Biochemist: The binder covers a patch of helices and loops on a bacterial acyl carrier protein, where hydrophobic side chains lie among charged ones. It is an antibody Fv, with heavy (HC) and light (LC) chains each numbered sequentially.

The target is: MTKEKFLEHLEDALQLDYKLSIDANLEDIEEYDSLGLISVIALYNHLFNVNIPGKILRECKNINDLIALIPSEHLES

The starting design is: VH: EVQLVQSGAEVKKPGASVKVSCKASGYTSRFYFDHWVRQAPGQGLEWIGGIFPAIRNPKYRRKFQGRVTMTADTSTSTVYMELSSLRSEDTAVYYCTREEITDSSFGFDYWGQGTLVTVSS VL: DVQVTQSPSSLSASVGDRVTITCRSSQSLYDFLLDDYVSWYLHKPGKAPQLLIYGASTRASGVPDRFSGSGSGTDFTLTISSLQPEDFATYYCLQDGVDTDTFGQGTKVEIK

Predicted starting complex, target first:
């Protein structure tokens, strides 16, 4: 999966009506709240069969932090 | 089970820097934070900062911002804390600790043996 | 940084006593997943601290069931239901904040 494809999935999971920049900060995304985090946890489980603890997602600050959580075998350059 | 082994005691002069290492061995969770906590003589525990090696987002207590750097070398399973511009008030035992995080558990589970850093003229 | 205050700062107790220690933070932790990110530690001189309770109320592995935690929001409590000789130590709460973690100032439990 490419970084760009992951962003599309993230936009859908957060129900955004706009495109995310690869450089976006999570604090600037209103939908990245408690309910959004639940959706993102479900997304990682669905796409990669990985259970990301909510405490880990809580420490993420930008999109690159979320990409770093993708298992390396699932990420294309 | 994780074991944390720290580098040995250090004696420094005011104005110097110190770099303490913490080597992890044994089984570890996929998700963990490494933290540094100190105790000065007669004082309580003081959190200095922590690092999540996977995303390299260090967080530091405000009073140490600008004087502390935390780094991780995942190839050697070692984390480092460097504290610069040392003062006598920095004399303390410094602990590394690992917070293993699962979907049902967290907290500072594993602690190193401590490293005494003495700052004296 | 979040302010965290423990009460009392010290207490004297006998073996068999029920001991209660409180921890108050200056603000509620922002809760993304309905978790209370408070943990409790036991510390004896010359030894590393030991995790007792995480998530405000969950005992860590190997911790005796006389230790219990409760509370939510800004107010948290550690209870030792029947104090044992090995429980004379200093106890710390830790509040896990978004950008910083903060220890309380500690509660020293001494033999009466």
């Amino acid at each position: 999966m490419t970084k760009e494809k992951f962003l599309e999935h993230l936009e859908d999971a957060l129900q955004l009506d706009y495109k995310l920049s690869i450089d976006a900060n999570l604090e600037d995304i209103e939908e990245y709240d408690s309910l959004g985090l639940i959706s993102v946890i479900a997304l990682y489980n669905h796409l990669f069969n990985v259970n990301i603890p909510g405490k880990i997602l809580r420490e993420c600050k930008n999109i690159n932090d979320l990409i770093a959580l993708i298992p390396s075998e699932h990420l294309e350059s | 089970e994780v074991q944390l082994v720290q580098s040995g005691a250090e004696v420094k002069k005011p104005g110097a820097s110190v770099k303490v290492s913490c080597k992890a061995s044994g089984y570890t969770s996929r998700f963990y934070f490494d933290h540094w906590v100190r105790q000065a003589p007669g004082q309580g525990l003081e959190w200095i900062g922590g690092i999540f090696p996977a995303i390299r987002n260090p967080k530091y207590r405000r009073k140490f911002q600008g004087r502390v750097t935390m780094t991780a070398d995942t190839s050697t399973s070692t984390v480092y804390m460097e504290l610069s511009s040392l003062r006598s008030e920095d004399t303390a035992v410094y602990y590394c600790t690992r917070e293993e995080i699962t979907d049902s558990s967290f907290g500072f589970d594993y602690w190193g043996q401590g490293t005494l850093v003495t700052v004296s003229s | 940084d979040v302010q965290v205050t423990q009460s009392p700062s010290s207490l004297s107790a006998s073996v068999g006593d029920r001991v209660t220690i409180t921890c108050r933070s200056s603000q509620s932790l922002y809760d993304f997943l309905l978790d209370d990110y408070v943990s409790w530690y036991l510390h004896k001189p010359g030894k590393a601290p030991q995790l007792l309770i995480y998530g405000a109320s969950t005992r860590a592995s190997g911790v005796p069931d006389r230790f219990s935690g409760s509370g939510s929001g800004t107010d948290f409590t550690l209870t030792i239901s029947s104090l044992q000789p090995e429980d004379f130590a200093t106890y710390y709460c830790l509040q896990d904040g978004v950008d910083t973690d903060t220890f309380g100032q500690g509660t020293k439990v001494e033999i009466k």

Structural biologist: The structures are predicted and every outcome is computed from their interfaces, so nothing here is measured. At the start, HC Phe31, Phe33, Phe52 and Ile101 surround target Ile56. HC Glu99 and LC Asp96 form salt bridges with target Lys55, and HC Lys59 pairs with target Glu59.

Biochemist: What happens in the first round, with HC F31L + HC F106E + LC D96P?

Structural biologist: The modelled interface deteriorates, so the starting design remains the baseline. HC Phe31 rests against target Ile52, Pro53 and Ile56, whereas leucine only grazes Ile52 and Leu69. Target Lys55 loses both its salt bridge to LC Asp96 and a faint contact with HC Phe106. Any of these losses could contribute.

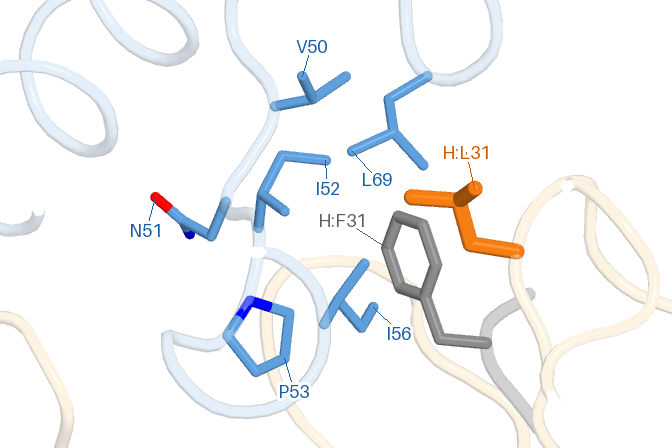
HC F31L near target Ile52, Pro53 and Ile56, with the old side chain gray, the new one orange and target residues blue. These views use one predicted model apiece and draw its polar contacts as dashes; the text follows the consensus of the predictions, so the two can differ.

Biochemist: And reversing a charge with LC D99R?

Structural biologist: The modelled interaction is essentially unchanged, and the baseline stays. Neither aspartate nor arginine keeps a contact with the target, which probably explains the indifference.

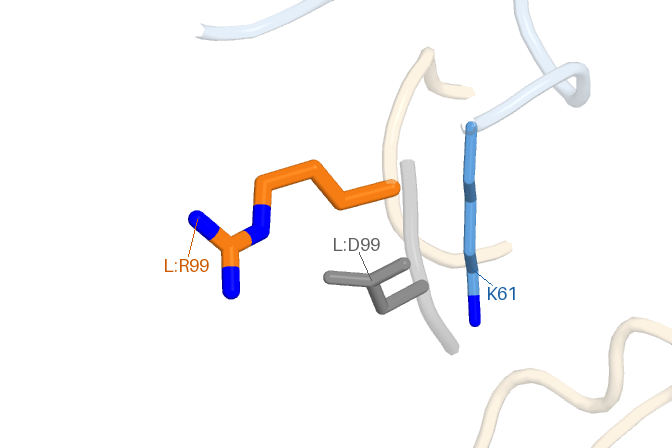
LC D99R, shown with target Lys61.

Biochemist: How does HC N57L + LC L29W + LC F32Y fare?

Structural biologist: The modelled interaction gets weaker, and the set is dropped. HC Leu57 lies against target Glu59 and Lys61, but its side chain cannot make asparagine's hydrogen bond to the Glu59 backbone. The LC substitutions lose marginal contacts with target Arg58 and Ser34. A new contact between HC Ile55 and target Ala68 apparently fails to compensate.

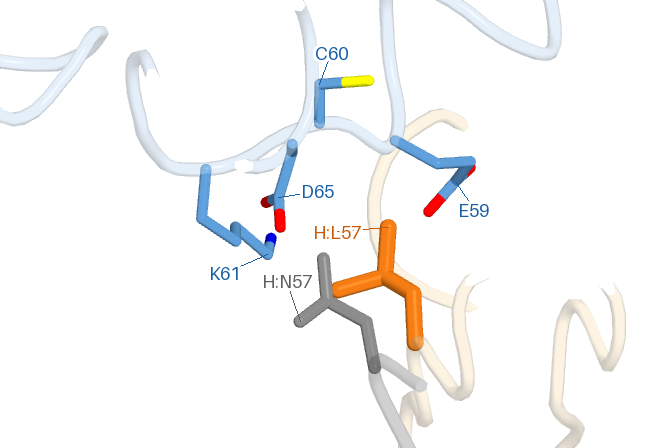
HC N57L beside target Glu59 and Lys61.

Biochemist: What about HC I55L + HC D109Q + LC L29V?

Structural biologist: The modelled interface holds about level, so none is kept. Leucine at HC 55 meets target Asp65 just as isoleucine does, HC 109 has no lasting contact either way, and LC Val29 gives up only a glancing touch on target Arg58.

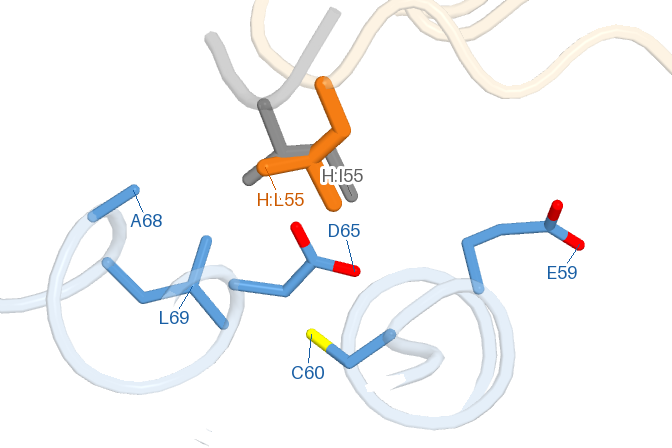
HC I55L with target Glu59, Asp65 and Ala68.

Biochemist: What comes of HC R30N + HC E99Y + LC F32Y?

Structural biologist: The modelled interface deteriorates sharply, and the baseline stands. The variant cannot be placed reliably on the target, so its contacts are unknown. In the baseline, HC Arg30 and LC Phe32 only skim the surface, while HC Glu99 pairs with target Lys55. Removing that negative charge is a plausible cause, though it is not isolated.

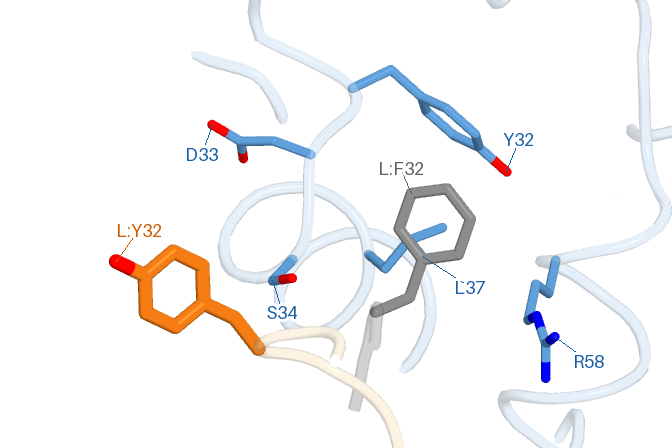
LC F32Y near target Ser34 and Leu37, with the variant laid onto the earlier design's pose.

Biochemist: And HC I101V alone?

Structural biologist: The modelled interface improves, making this the new baseline. Valine, in the third HC binding loop, touches the same target residues as isoleucine: Pro53, Lys55 and Ile56. A branched side chain one carbon smaller may fit more comfortably, but the contacts themselves do not explain the gain.

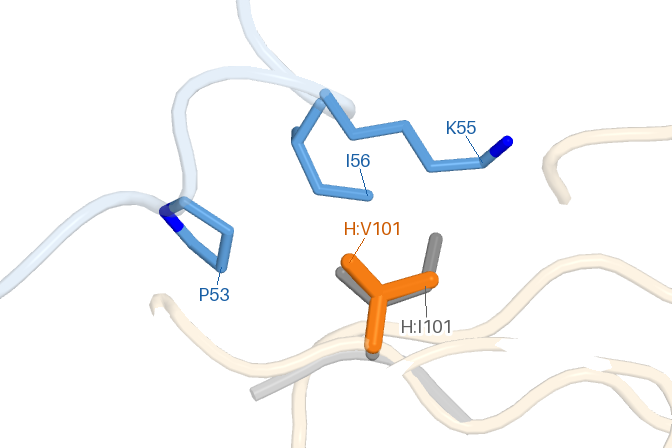
HC I101V against target Pro53, Lys55 and Ile56.

Biochemist: On that background, what does HC I55L + HC N57K + HC D103P do?

Structural biologist: The modelled interaction gets stronger, and all three carry forward. HC Lys57 trades the hydrogen bond to target Glu59 for a salt bridge with Asp65, which HC Leu55 still touches. HC Pro103 settles against target Asn51, where aspartate only brushed Pro53. Elsewhere, HC Phe52 reaches target Glu59 and LC Asp96 gains a backbone hydrogen bond with target Lys55, although HC Arg30 loses one it had made to target Leu69. The lysine and proline seem the likelier contributors, since I55L also appears in a neutral round.

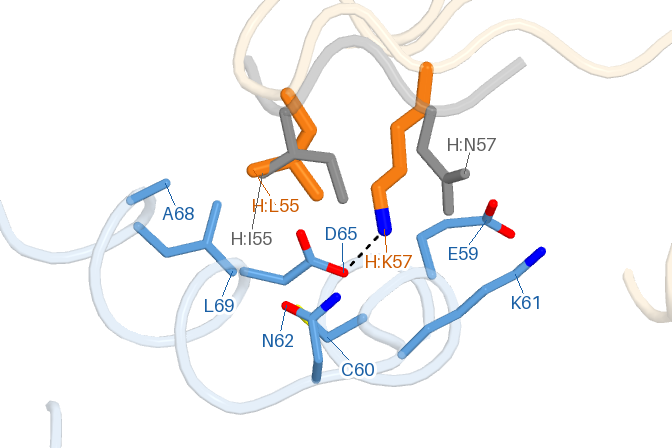
HC I55L + HC N57K near target Glu59, Lys61 and Asp65.

Biochemist: How about HC F31M?

Structural biologist: The modelled interaction gets much weaker, so phenylalanine stays. Its ring, in the first HC binding loop, spans target Val50, Ile52, Pro53 and Ile56, while methionine retains only Ile56. The contacts just gained by HC Phe52 and LC Asp96 also go, though LC Tyr37 reaches target Arg58. This single substitution suggests that the hydrophobic patch needs a broad, rigid ring more than a flexible chain.

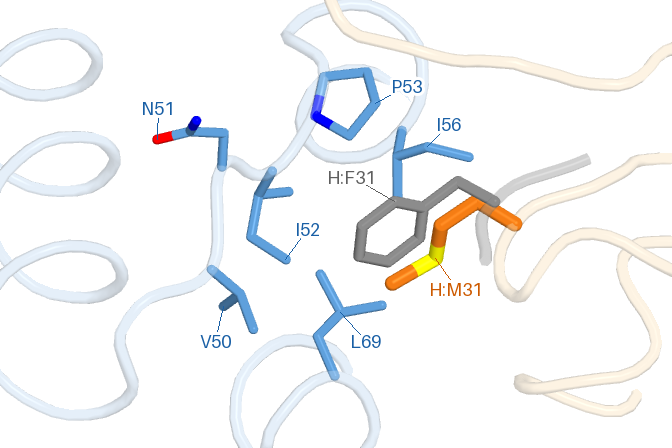
HC F31M with target Val50, Ile52, Pro53 and Ile56.

Biochemist: What follows from HC K57N + HC P103E + LC Y37F?

Structural biologist: The modelled interface deteriorates, leaving the baseline in place. HC Asn57 recovers its hydrogen bond to target Glu59 but forfeits the Asp65 salt bridge, and HC Glu103 only skims target Asn51 and Pro53. LC Phe37 and Asp96 both pick up target Arg58, evidently without making up the difference. This supports a role for HC Lys57, Pro103 or both.

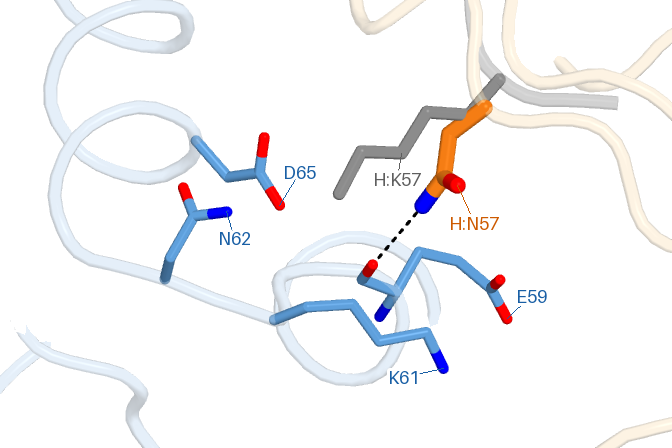
HC K57N beside target Glu59 and Asp65.

Biochemist: And the round with HC F52L + HC A54L + LC V98G?

Structural biologist: Here the modelled interface improves, and the trio joins the baseline. HC Phe52 covers target Ile56, Glu59 and Leu69, whereas Leu52 keeps only Glu59. HC Leu54 takes over target Leu69, which alanine does not reach. HC Arg30 regains its hydrogen bond to that residue's backbone and HC Leu55 adds target Glu59, while HC Val101 loses target Ile56. LC 98 has no stable contact before or after. Repacking of the second HC binding loop is a reasonable explanation, but no single substitution can take the credit.

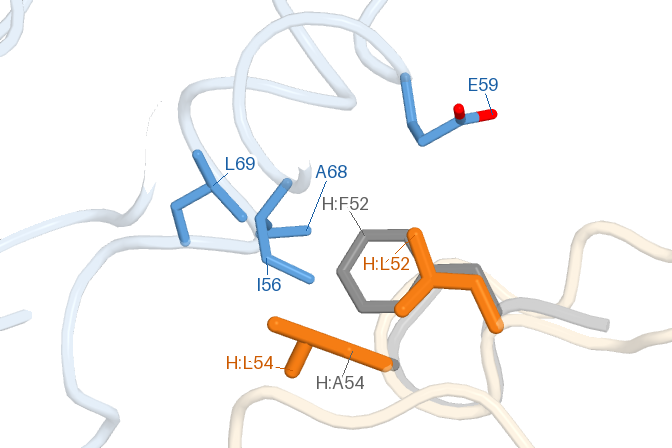
HC F52L + HC A54L with target Ile56, Glu59 and Leu69.

Biochemist: What does the added hydroxyl of HC F106Y do?

Structural biologist: The modelled interaction stays about the same, and phenylalanine is retained. Tyrosine leans on target Lys55 where phenylalanine hardly meets it, so a closer contact need not bring a predicted benefit.

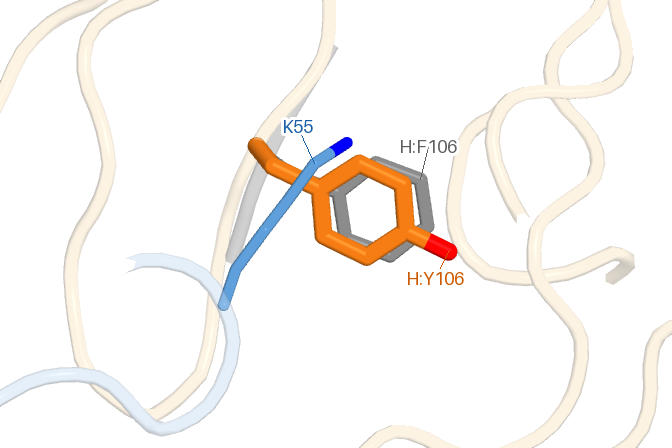
HC F106Y next to target Lys55.

Biochemist: How does HC K57H + HC T102I + HC F106W turn out?

Structural biologist: It makes the modelled interaction weaker and is discarded. HC His57 touches target Lys61 and hydrogen bonds to Asp65, but the salt bridge is gone, as expected for a mostly neutral side chain. HC Ile102 loses a faint contact with target Pro53, and HC Trp106 rests on target Lys55. Some neighbouring contacts appear, but HC Phe31 loses target Val50 and HC Leu54 loses target Leu69. The cost may lie in charge, packing or both.

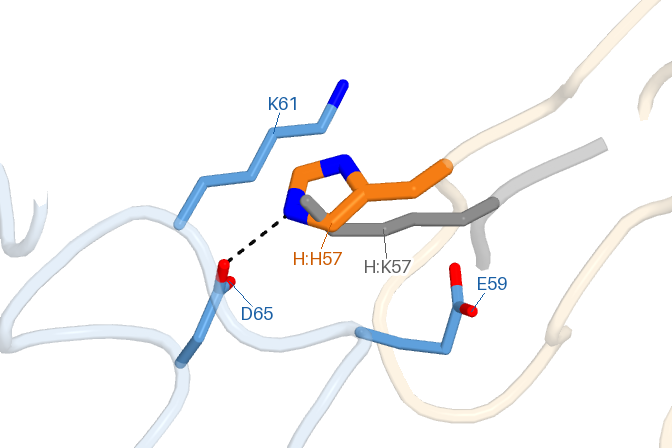
HC K57H near target Lys61 and Asp65.

Biochemist: What about HC R30T + HC L54I + HC P103G?

Structural biologist: The modelled interface deteriorates, so the baseline is unchanged. HC Thr30 lacks arginine's hydrogen bond to the target Leu69 backbone, although HC Ile54 still touches that residue. HC Gly103 keeps only a trace of proline's contact with target Asn51 and Pro53. Shorter reach and a more flexible loop may outweigh the packing gained elsewhere.

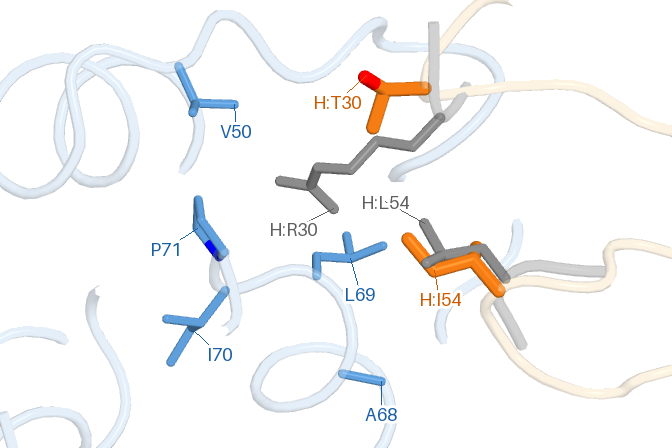
HC R30T + HC L54I with target Val50, Leu69 and Pro71.

Biochemist: And HC R30Y + HC F33T + HC L55D?

Structural biologist: The modelled interaction gets far weaker, and nothing is kept. HC Tyr30 merely grazes target Pro71, without the hydrogen bond to Leu69. HC Thr33 loses the ring's contacts with target Lys55, Ile56 and Glu59. HC Asp55 no longer meets target Glu59 and Asp65, plausibly because like charges repel, and the HC Lys57 salt bridge disappears too. These effects cannot be separated.

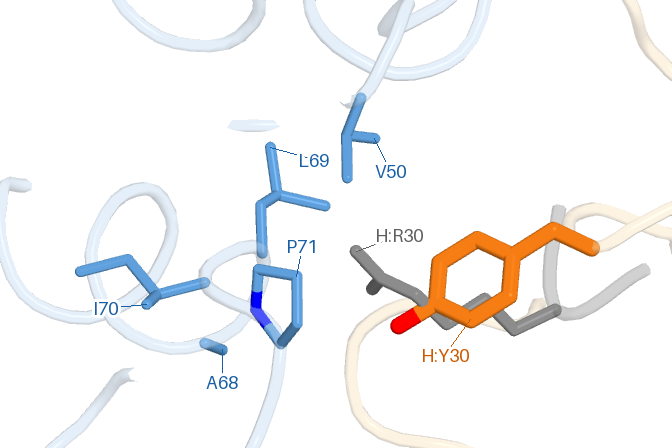
HC R30Y near target Leu69 and Pro71.

Biochemist: What is the result of HC K57D + HC V101F + HC T102R?

Structural biologist: The modelled interface deteriorates greatly, and the baseline holds. HC Asp57 gives up the salt bridge with target Asp65 and puts a negative charge close to Glu59, a likely penalty. HC Phe101 touches target Pro53 as valine does, but HC Pro103 loses that contact, perhaps through crowding. HC Arg102 lacks even threonine's slight touch there.

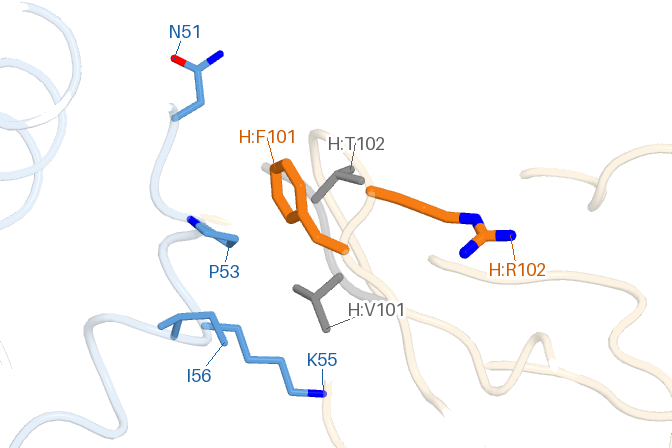
HC V101F + HC T102R with target Asn51, Pro53 and Lys55.

Biochemist: What does LC Y37F do by itself?

Structural biologist: The modelled interface is much as before, so tyrosine stays. The ring's contact shifts from target Lys55 to Arg58, suggesting that the hydroxyl matters little here.

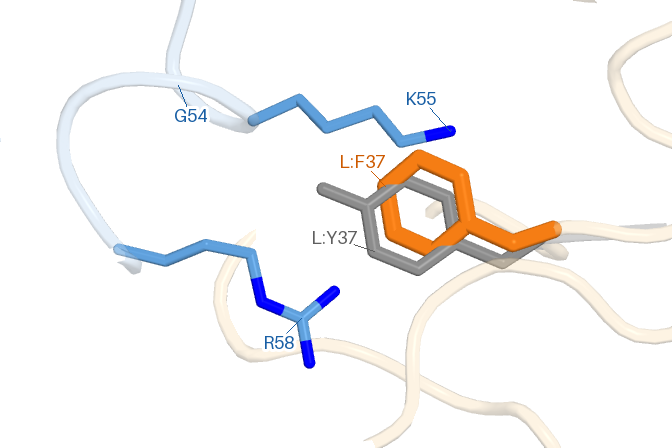
LC Y37F beside target Lys55 and Arg58.

Biochemist: Which design comes out best overall?

Structural biologist: The one carrying HC F52L + A54L + I55L + N57K + I101V + D103P, together with LC V98G. Its modelled interaction is far stronger than the starting design's, and its interface is predicted with confidence.

Its sequence is: VH: EVQLVQSGAEVKKPGASVKVSCKASGYTSRFYFDHWVRQAPGQGLEWIGGILPLLRKPKYRRKFQGRVTMTADTSTSTVYMELSSLRSEDTAVYYCTREEVTPSSFGFDYWGQGTLVTVSS VL: DVQVTQSPSSLSASVGDRVTITCRSSQSLYDFLLDDYVSWYLHKPGKAPQLLIYGASTRASGVPDRFSGSGSGTDFTLTISSLQPEDFATYYCLQDGGDTDTFGQGTKVEIK

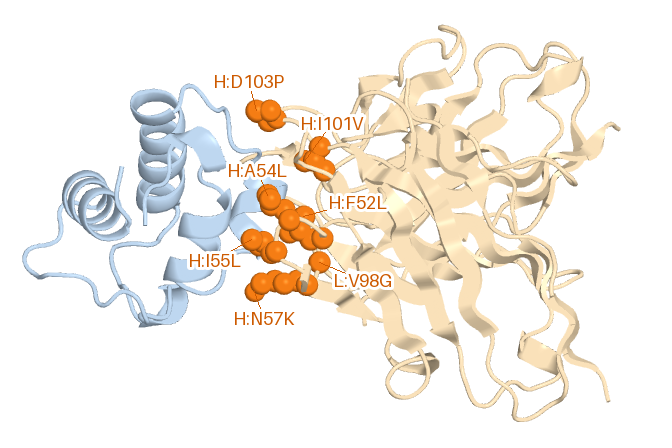
The whole final complex, with the target pale blue, the binder pale orange and side chains that differ from the start as orange spheres.

Biochemist: So what does this target want from a binder?

Structural biologist: The predictions favor hydrophobic cover over target Val50, Ile52, Pro53 and Ile56. Single substitutions give the clearest evidence: phenylalanine over methionine at HC 31, and valine over isoleucine at HC 101.

The rest is inferred from contacts and combined substitutions. The models favor complementary charges, with HC Glu99 and LC Asp96 facing target Lys55, HC Lys59 facing target Glu59, and HC Lys57 facing target Asp65. They also favor an aromatic ring at HC 33, leucines at HC 52, 54 and 55, proline at HC 103, and the long reach of HC Arg30 to the target backbone. LC Phe32 and Leu33 cover the helix bearing target Leu37, Ile38 and Ile41.

They argue against acidic side chains at HC 55 and 57, removing the rings at HC 31 and 33, and giving up the acidic partners of target Lys55. Reversing the charge at LC 99, or exchanging phenylalanine and tyrosine at HC 106 or LC 37, makes little predicted difference.